# Fitting a nanobody to a helical surface

The binder covers a mostly helical surface on a transcriptional regulator from Planctomycetia, where nonpolar side chains lie among charged ones beside the N-terminal tail. The binder is a nanobody with three binding loops, CDR1 to CDR3, numbered sequentially along its chain.

Target: MALTREFIETIKDRADKSPAFRIGLLQEAATAFVTGEPELGRILLRDFVKCTIGFEKLANELGAKSPSVKRMLSAKGNPSSNNLAAIIDILQKQEGVTLDVVTQGKPKPKRSLEKV

Starting binder: QVQLAESGGGLVQPGGSLRLSCSASGGTGKIRYNGWYRQAPGKQRELVASIIVFGESFTNYADSVKGRFTISRDNVEKRVYLEMNNLKPEDTAVYYCNAEDYFTEYWGQGTQVTVSS

Predicted starting complex, target first:
């Protein structure tokens, strides 16, 4: 299973140049966790960290070692909920944003005829 | 598994316009990246235009098509378009739709675009 070089390089380039892209990436990571896709969530956080503060600085803020944090955010990682929460909190503060969770109902279908 | 289908190719005179469409069906992942690539006979496949979506969307273009081509994506992420204006003979190629969901890349079968007088 391989992604194109263009996709990967686009992520790196955009994250480097665009706060809006970085915030979007962080949003997608959080969304992945709340929608039951934690492997995707961890990989998105890993890529975000690689493109922003780096693992050394993140690990220092967590009171952990860099290889341990890299392992937590790997595809096969299993961070505690406390560690995951602390990571997300550090990252949103570094970007100067607060992530907020909202519920979204299904859009009501348009009706061609009225029904009771 | 995502399945992609291109449409809108054809024969057009230089200076003309075409609109390519790529529809996606099936699959279980959310598409983050869409690309249009082209391959002329005897040449390597090259990126023409791409769009990546993480929150907002961001577009990229090959230098040879900037200002003439526009990539766009449907809000429901099921269709991707390539508007091609002021077409030149050197734009003649098979155009391929690409989609990626962070784990898997998907490709369409290609649609022929021929620019000839």
């Amino acid at each position: 299973m391989a992604l194109t070089r263009e996709f990967i390089e686009t992520i790196k380039d955009r994250a480097d140049k665009s706060p809006a892209f970085r915030i979007g990436l962080l949003q997608e990571a959080a969304t992945a966790f709340v929608t039951g896709e934690p492997e995707l969530g961890r990989i998105l956080l890993r890529d975000f960290v690689k493109c922003t503060i780096g693992f050394e600085k993140l690990a220092n803020e967590l009171g952990a070692k860099s290889p341990s944090v890299k392992r937590m955010l790997s595809a096969k990682g299993n961070p505690s909920s406390n560690n995951l929460a602390a990571i997300i909190d550090i990252l949103q503060k570094q970007e100067g944003v607060t992530l907020d969770v909202v519920t979204q109902g299904k859009p009501k279908p348009k009706r061609s005829l009225e029904k009771v | 598994q995502v399945q992609l289908a291109e449409s809108g190719g054809g024969l057009v005179q230089p200076g003309g316009s075409l609109r390519l469409s790529c529809s996606a069906s099936g699959g279980t992942g959310k598409i983050r990246y869409n690309g249009w690539y082209r391959q002329a006979p005897g040449k390597q496949r090259e990126l023409v235009a791409s769009i990546i979506v993480f929150g907002e969307s961001f577009t990229n273009y090959a230098d040879s098509v900037k200002g003439r081509f526009t990539i766009s994506r449907d809000n429901v992420e099921k269709r991707v378009y390539l508007e091609m204006n002021n077409l030149k003979p050197e734009d003649t190629a098979v155009y391929y739709c690409n989609a990626e969901d962070y784990f898997t890349e998907y490709w369409g079968q290609g649609t022929q675009v021929t620019v000839s007088s």

However plausible they look, all structures and binding effects here are computed, not measured. Each candidate is built on the best design so far and compared with it.

## CDR3 and the neighbouring loops

Problem: Does R32L+N98S+Y102F improve predicted binding?

Solution: No, it is predicted to fall. The substitutions remove R32's salt bridge to target E28 and the Y102 hydroxyl that can bond to target D47, while N98 only grazes target T4. Either polar loss could matter, but the candidate has no reliable pose.

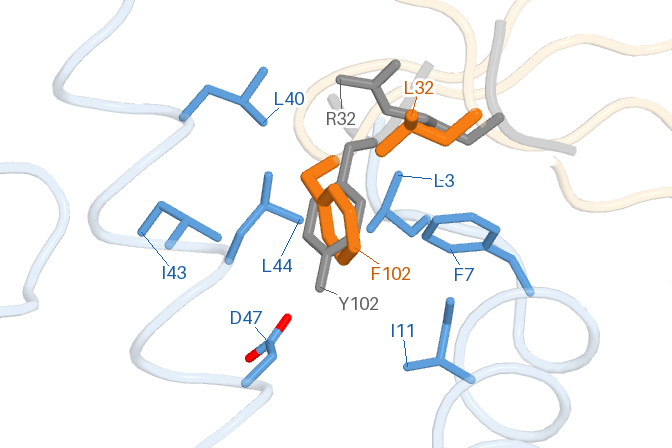
Y102F and R32L near target F7, L40 and D47, with old side chains gray, new ones orange and target residues blue. Here and below, any dashes link polar atoms that lie close in one sampled model; the text follows the consensus of the predictions, so the two can differ.

Problem: Does Y102L+F103L+T104S reduce predicted binding?

Solution: Yes, sharply. In the starting CDR3, both rings rest against target L40 and I43, and T104 meets target M1. Smaller side chains may underfill this surface, though their placement is uncertain.

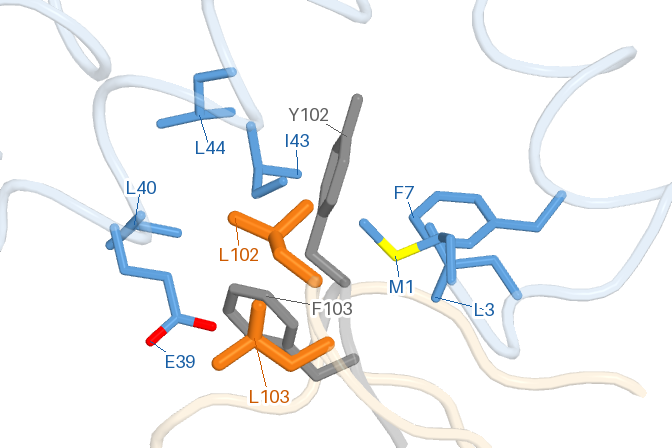
Y102L and F103L near target F7, L40 and I43.

Problem: Weaker or stronger with Y33F+F54Y+T104V?

Solution: Much weaker, by prediction. Y33 loses its hydroxyl beside target E6, and position 104 loses one beside target M1. F54 gains one near target F21, L25 and L44, where burying it could be costly. No dependable pose separates these effects.

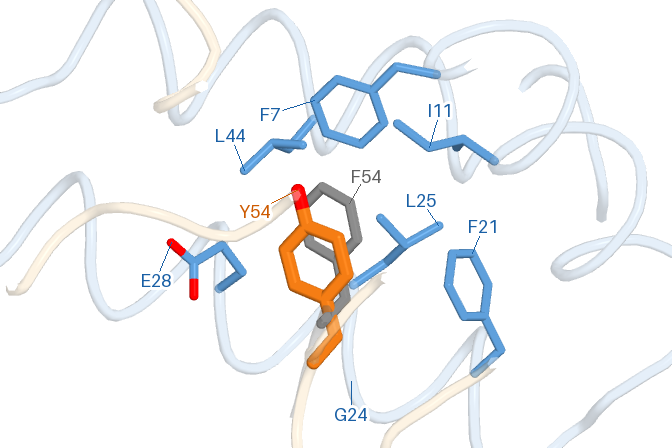
F54Y near target F21, L25 and E28.

Problem: Is I52P+F58L+F103W predicted to bind better?

Solution: No, far worse, and its pose is unresolved. Proline could distort CDR2 where I52 meets target F7, T10, I11 and F21. The candidate also removes a ring beside target R14 and enlarges one beside target L40.

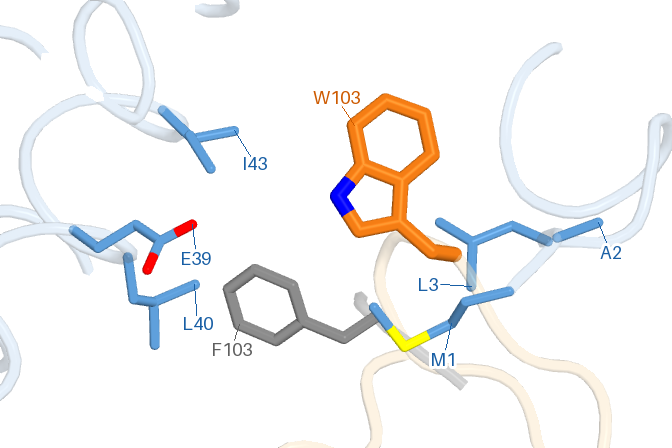
F103W, laid onto the earlier design's pose, near target E39, L40 and I43.

## The CDR1 and CDR2 side of the interface

Problem: Does F58Y lower predicted binding?

Solution: Yes, it does. F58 lies against target R14 and F21, and only a hydroxyl is added. With no trustworthy pose, the contacts cannot say why that hurts.

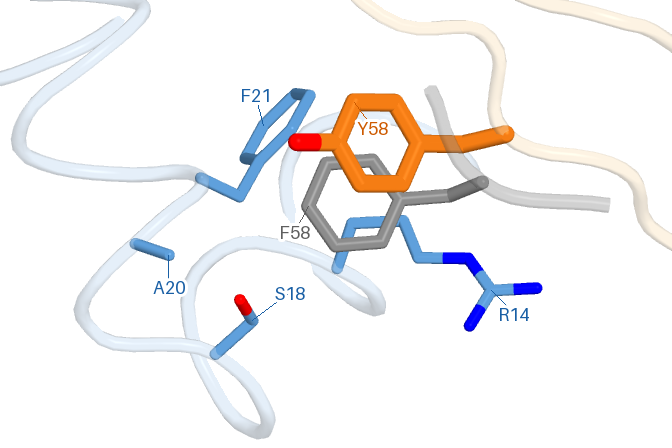
F58Y near target R14, A20 and F21.

Problem: Is binding weaker or stronger with R32F?

Solution: Much stronger, in the prediction. This CDR1 position gives up its salt bridge to target E28, still touches that residue and target F7, and now reaches target L40. Binder F54 trades target L44 for F7, and binder Y102 gains target L3. A ring seems to suit this largely nonpolar patch better than a charge. R32F is carried forward.

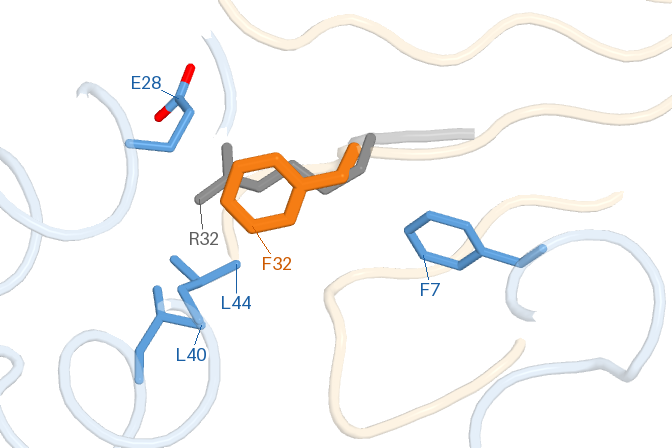
R32F near target F7, E28 and L40.

Problem: With F32 in place, does F58Y raise predicted binding?

Solution: No, it lowers it. Y58 hydrogen-bonds to the backbone of target F21 but loses target A20, while binder F54 regains target L44. The new bond may not repay the cost of stripping water from the hydroxyl.

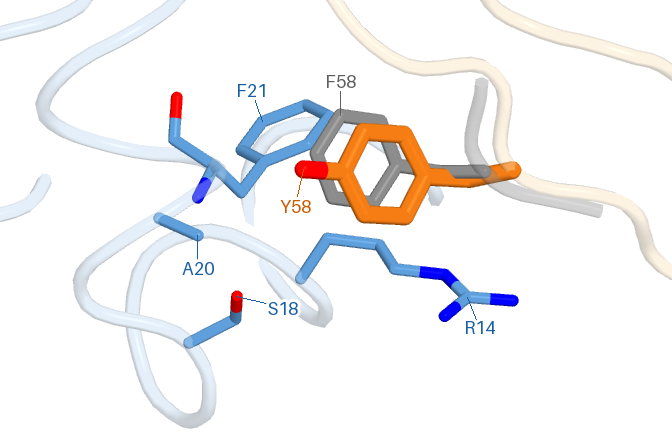
F58Y beside target R14, A20 and F21.

## The aromatic side chains across the loops

Problem: Does F54W+F58V+Y102K weaken predicted binding?

Solution: Yes, greatly, and no convincing pose emerges. Positions 54 and 58, both against target F21, grow and shrink respectively. Lysine at 102 could pair with target D47, but probably makes a poor substitute for a ring among nonpolar residues.

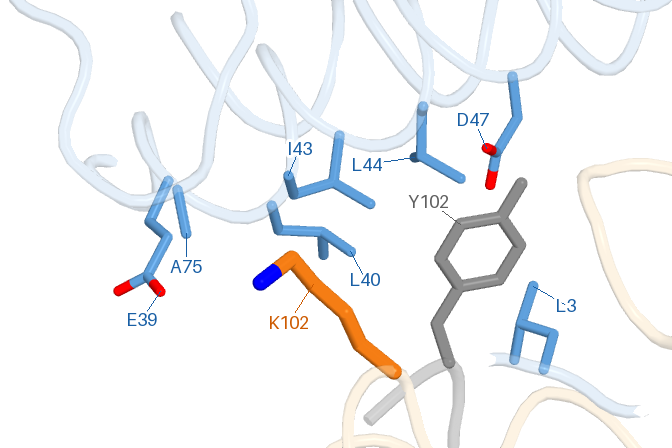
Y102K near target L40, I43 and D47.

Problem: Weaker or stronger with Y102L?

Solution: The prediction is much weaker. Leucine keeps target F7, L40 and L44, but loses L3, I11, I43 and the hydrogen bond to D47. Tyrosine apparently supplies both breadth and a well-placed polar tip, which this substitution removes together.

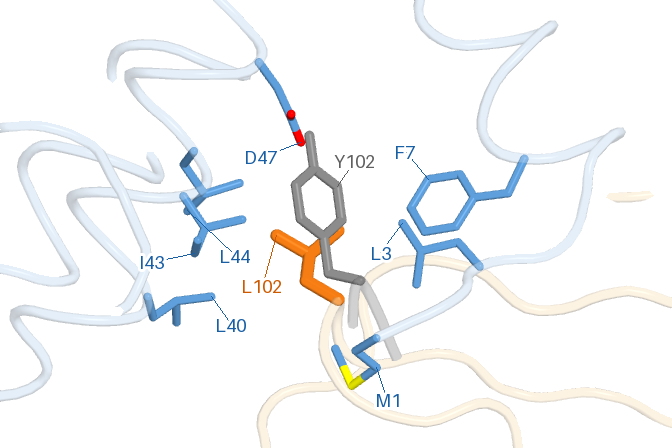
Y102L near target F7, L40, L44 and D47.

Problem: Does K30Y+Y33V+F54W help predicted binding?

Solution: No, it drops steeply. K30's salt bridge to target E28 goes, as does Y33's ring against target E6 and F7. Tryptophan may also crowd target G24 and L25, but the pose is too uncertain to tell.

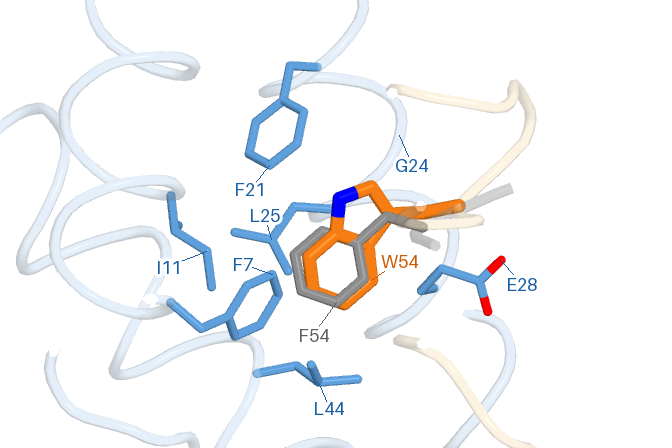
F54W near target F21, G24 and L25.

Problem: Does E56F+N98W+F103M reduce predicted binding?

Solution: Yes, by a wide margin. Bulky rings replace residues that merely brush target A20 and T4, and a flexible chain replaces F103 against target E39, L40 and I43. Lacking a credible pose, the cause stays open.

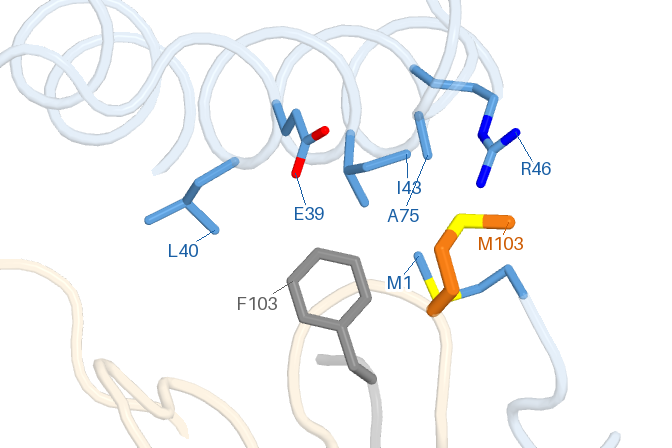
F103M near target E39, L40 and I43.

## Where CDR1 and CDR3 meet the target

Problem: Weaker or stronger with F32R+F103Y+E105Q?

Solution: Far weaker, as modelled. R32 restores the salt bridge to target E28 but loses the ring's packing. Y103 retains only target L40, and Q105 bonds to the backbone of target A2. Undoing R32F probably explains much of the decline.

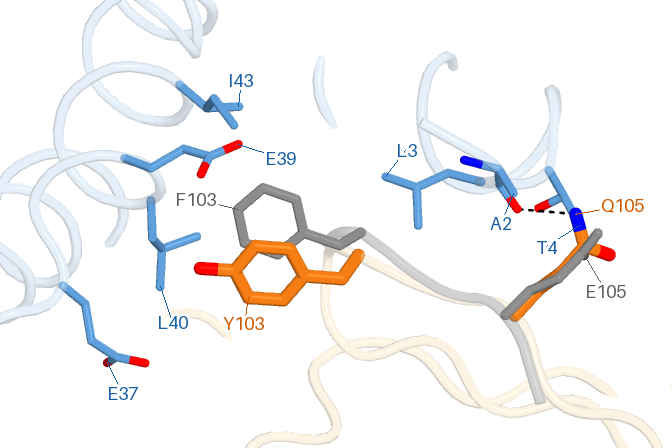
F103Y and E105Q near target A2, T4, L40 and I43.

Problem: Does F32L+Y33F+F103L strengthen predicted binding?

Solution: No, it weakens it. L32 loses target F7 and L40, F33 loses target E6, and L103 loses target E39 and I43. Leucine is nonpolar too, but seems to lack the reach of these rings.

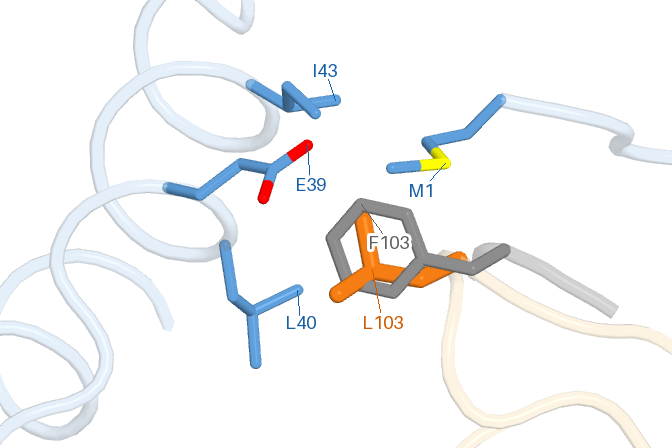
F103L near target E39, L40 and I43.

Problem: Is Y33F+S50A+G55S expected to reduce binding?

Solution: Yes, a decline is predicted. F33 adds target T10, S55 hydrogen-bonds to target Q27, and position 50 has no stable target contact before or after. These gains do not explain the result, although losing glycine might strain CDR2.

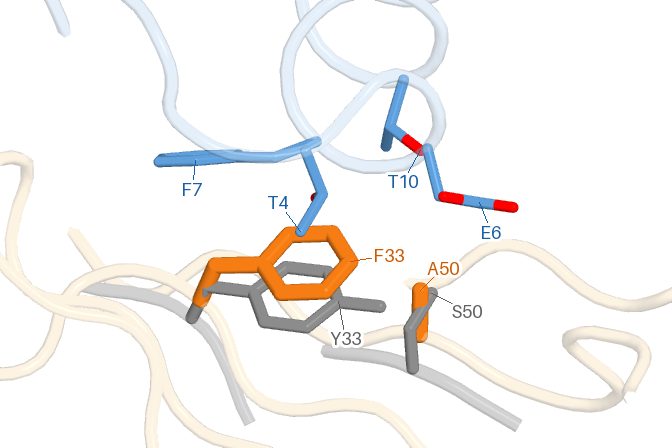
Y33F and S50A near target E6, F7 and T10.

## CDR2 and the edges of the site

Problem: Weaker or stronger with I52L+E56D+T59Y?

Solution: Much weaker, according to the model. L52 adds target I11, D56 loses a faint contact with target A20, and Y59 preserves the backbone bond to target R14. Nearby, binder F54 swaps target F7 for L44 and binder F58 loses target A20. The loop may sit less well, but the contacts hardly account for so large a fall.

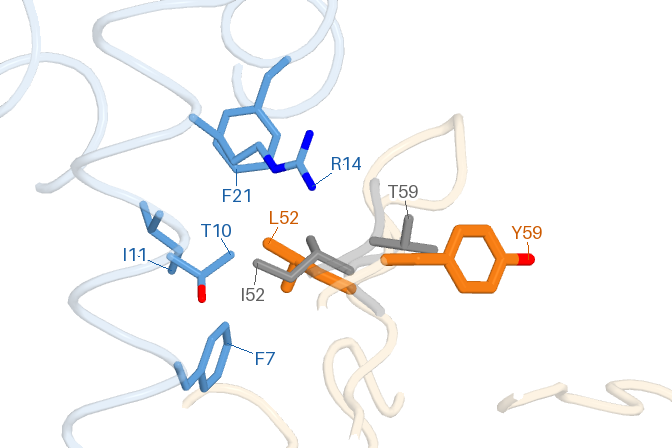
I52L and T59Y near target I11, R14 and F21.

Problem: Does Y33W+F54M+F58Y improve predicted binding?

Solution: Yes, it goes up. W33 keeps target E6 and F7 and adds T10. M54 keeps target F21 and L25, gains L44, and leaves F7, G24 and E28. Y58 loses target A20. Since F58Y alone fares worse, the broader ring at 33 or the flexible chain at 54 may be responsible, but neither is isolated. All three substitutions are carried forward.

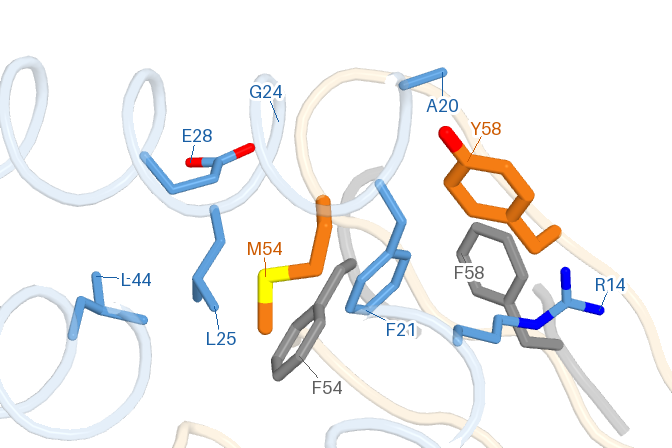
F54M and F58Y near target R14, F21, L25 and L44.

Problem: Does I52T reduce predicted binding?

Solution: Yes, severely, leaving no reliable pose. I52 sits against target F7, T10 and F21. Threonine is also branched but smaller and polar, so it probably leaves a gap and puts a hydroxyl in oily surroundings.

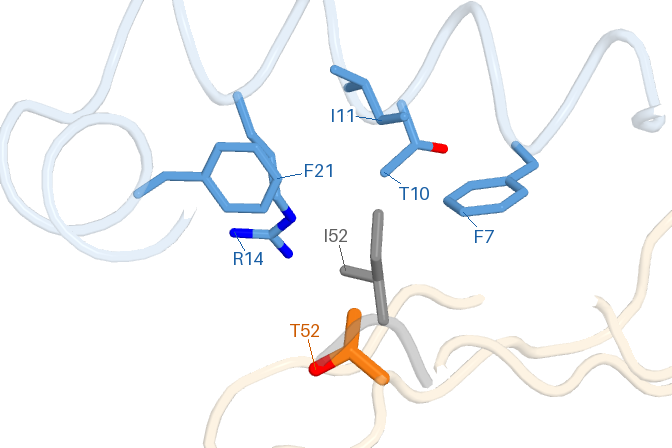
I52T, laid onto the earlier design's pose, near target F7, T10 and F21.

Problem: Weaker or stronger with V53N+S57D+E105Q?

Solution: Stronger, by prediction. Position 53 still only skims target E28, and 57 makes no lasting contact. Q105, like E105, touches target T4 and bonds to the backbone of target A2. Elsewhere, binder F32 gains target L44 as binder M54 loses it, and binder I52 gains target I11. The benefit may be indirect and cannot be assigned to one substitution. All three are kept.

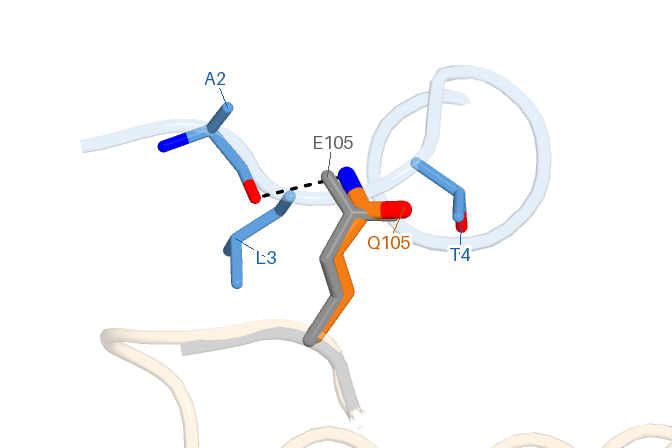
E105Q near target A2, L3 and T4.

## The whole interface

The best design overall carries R32F+Y33W+V53N+F54M+S57D+F58Y+E105Q. It is predicted to bind far better than the start, and its modelled interface is confident.

Final binder: QVQLAESGGGLVQPGGSLRLSCSASGGTGKIFWNGWYRQAPGKQRELVASIINMGEDYTNYADSVKGRFTISRDNVEKRVYLEMNNLKPEDTAVYYCNAEDYFTQYWGQGTQVTVSS

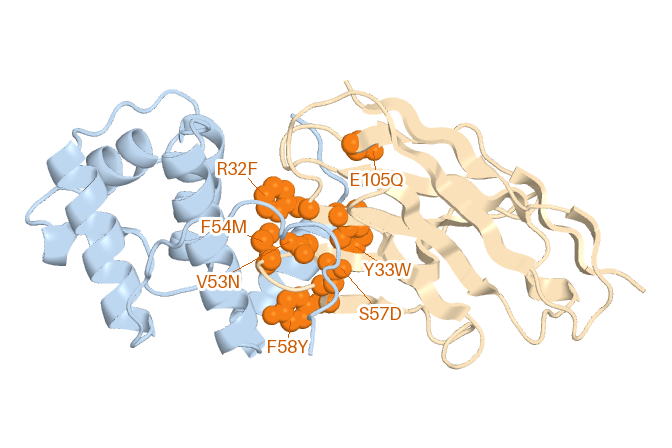
The final complex, with the target pale blue, the binder pale orange and side chains that differ from the start as orange spheres.

The predictions favor broad nonpolar coverage of target F7, I11, F21, L40, I43 and L44. On the binder, the clearest preferences are phenylalanine over arginine at 32, isoleucine over threonine at 52, and tyrosine over leucine at 102, where the hydroxyl can reach target D47. W33 and M54 are supported only in combination, and every candidate that replaces F103 also changes something else and fares worse.

Around this core, the best model keeps polar links from binder K30 to target E28, Y37 to target E6, T59's backbone and N60 to target R14, and E100 to target T4.

The predictions argue against shrinking the central side chains or making position 52 polar, and against adding a hydroxyl at 58 on its own. On this surface, an extra hydrogen bond or salt bridge appears to be a poor trade when it costs nonpolar packing.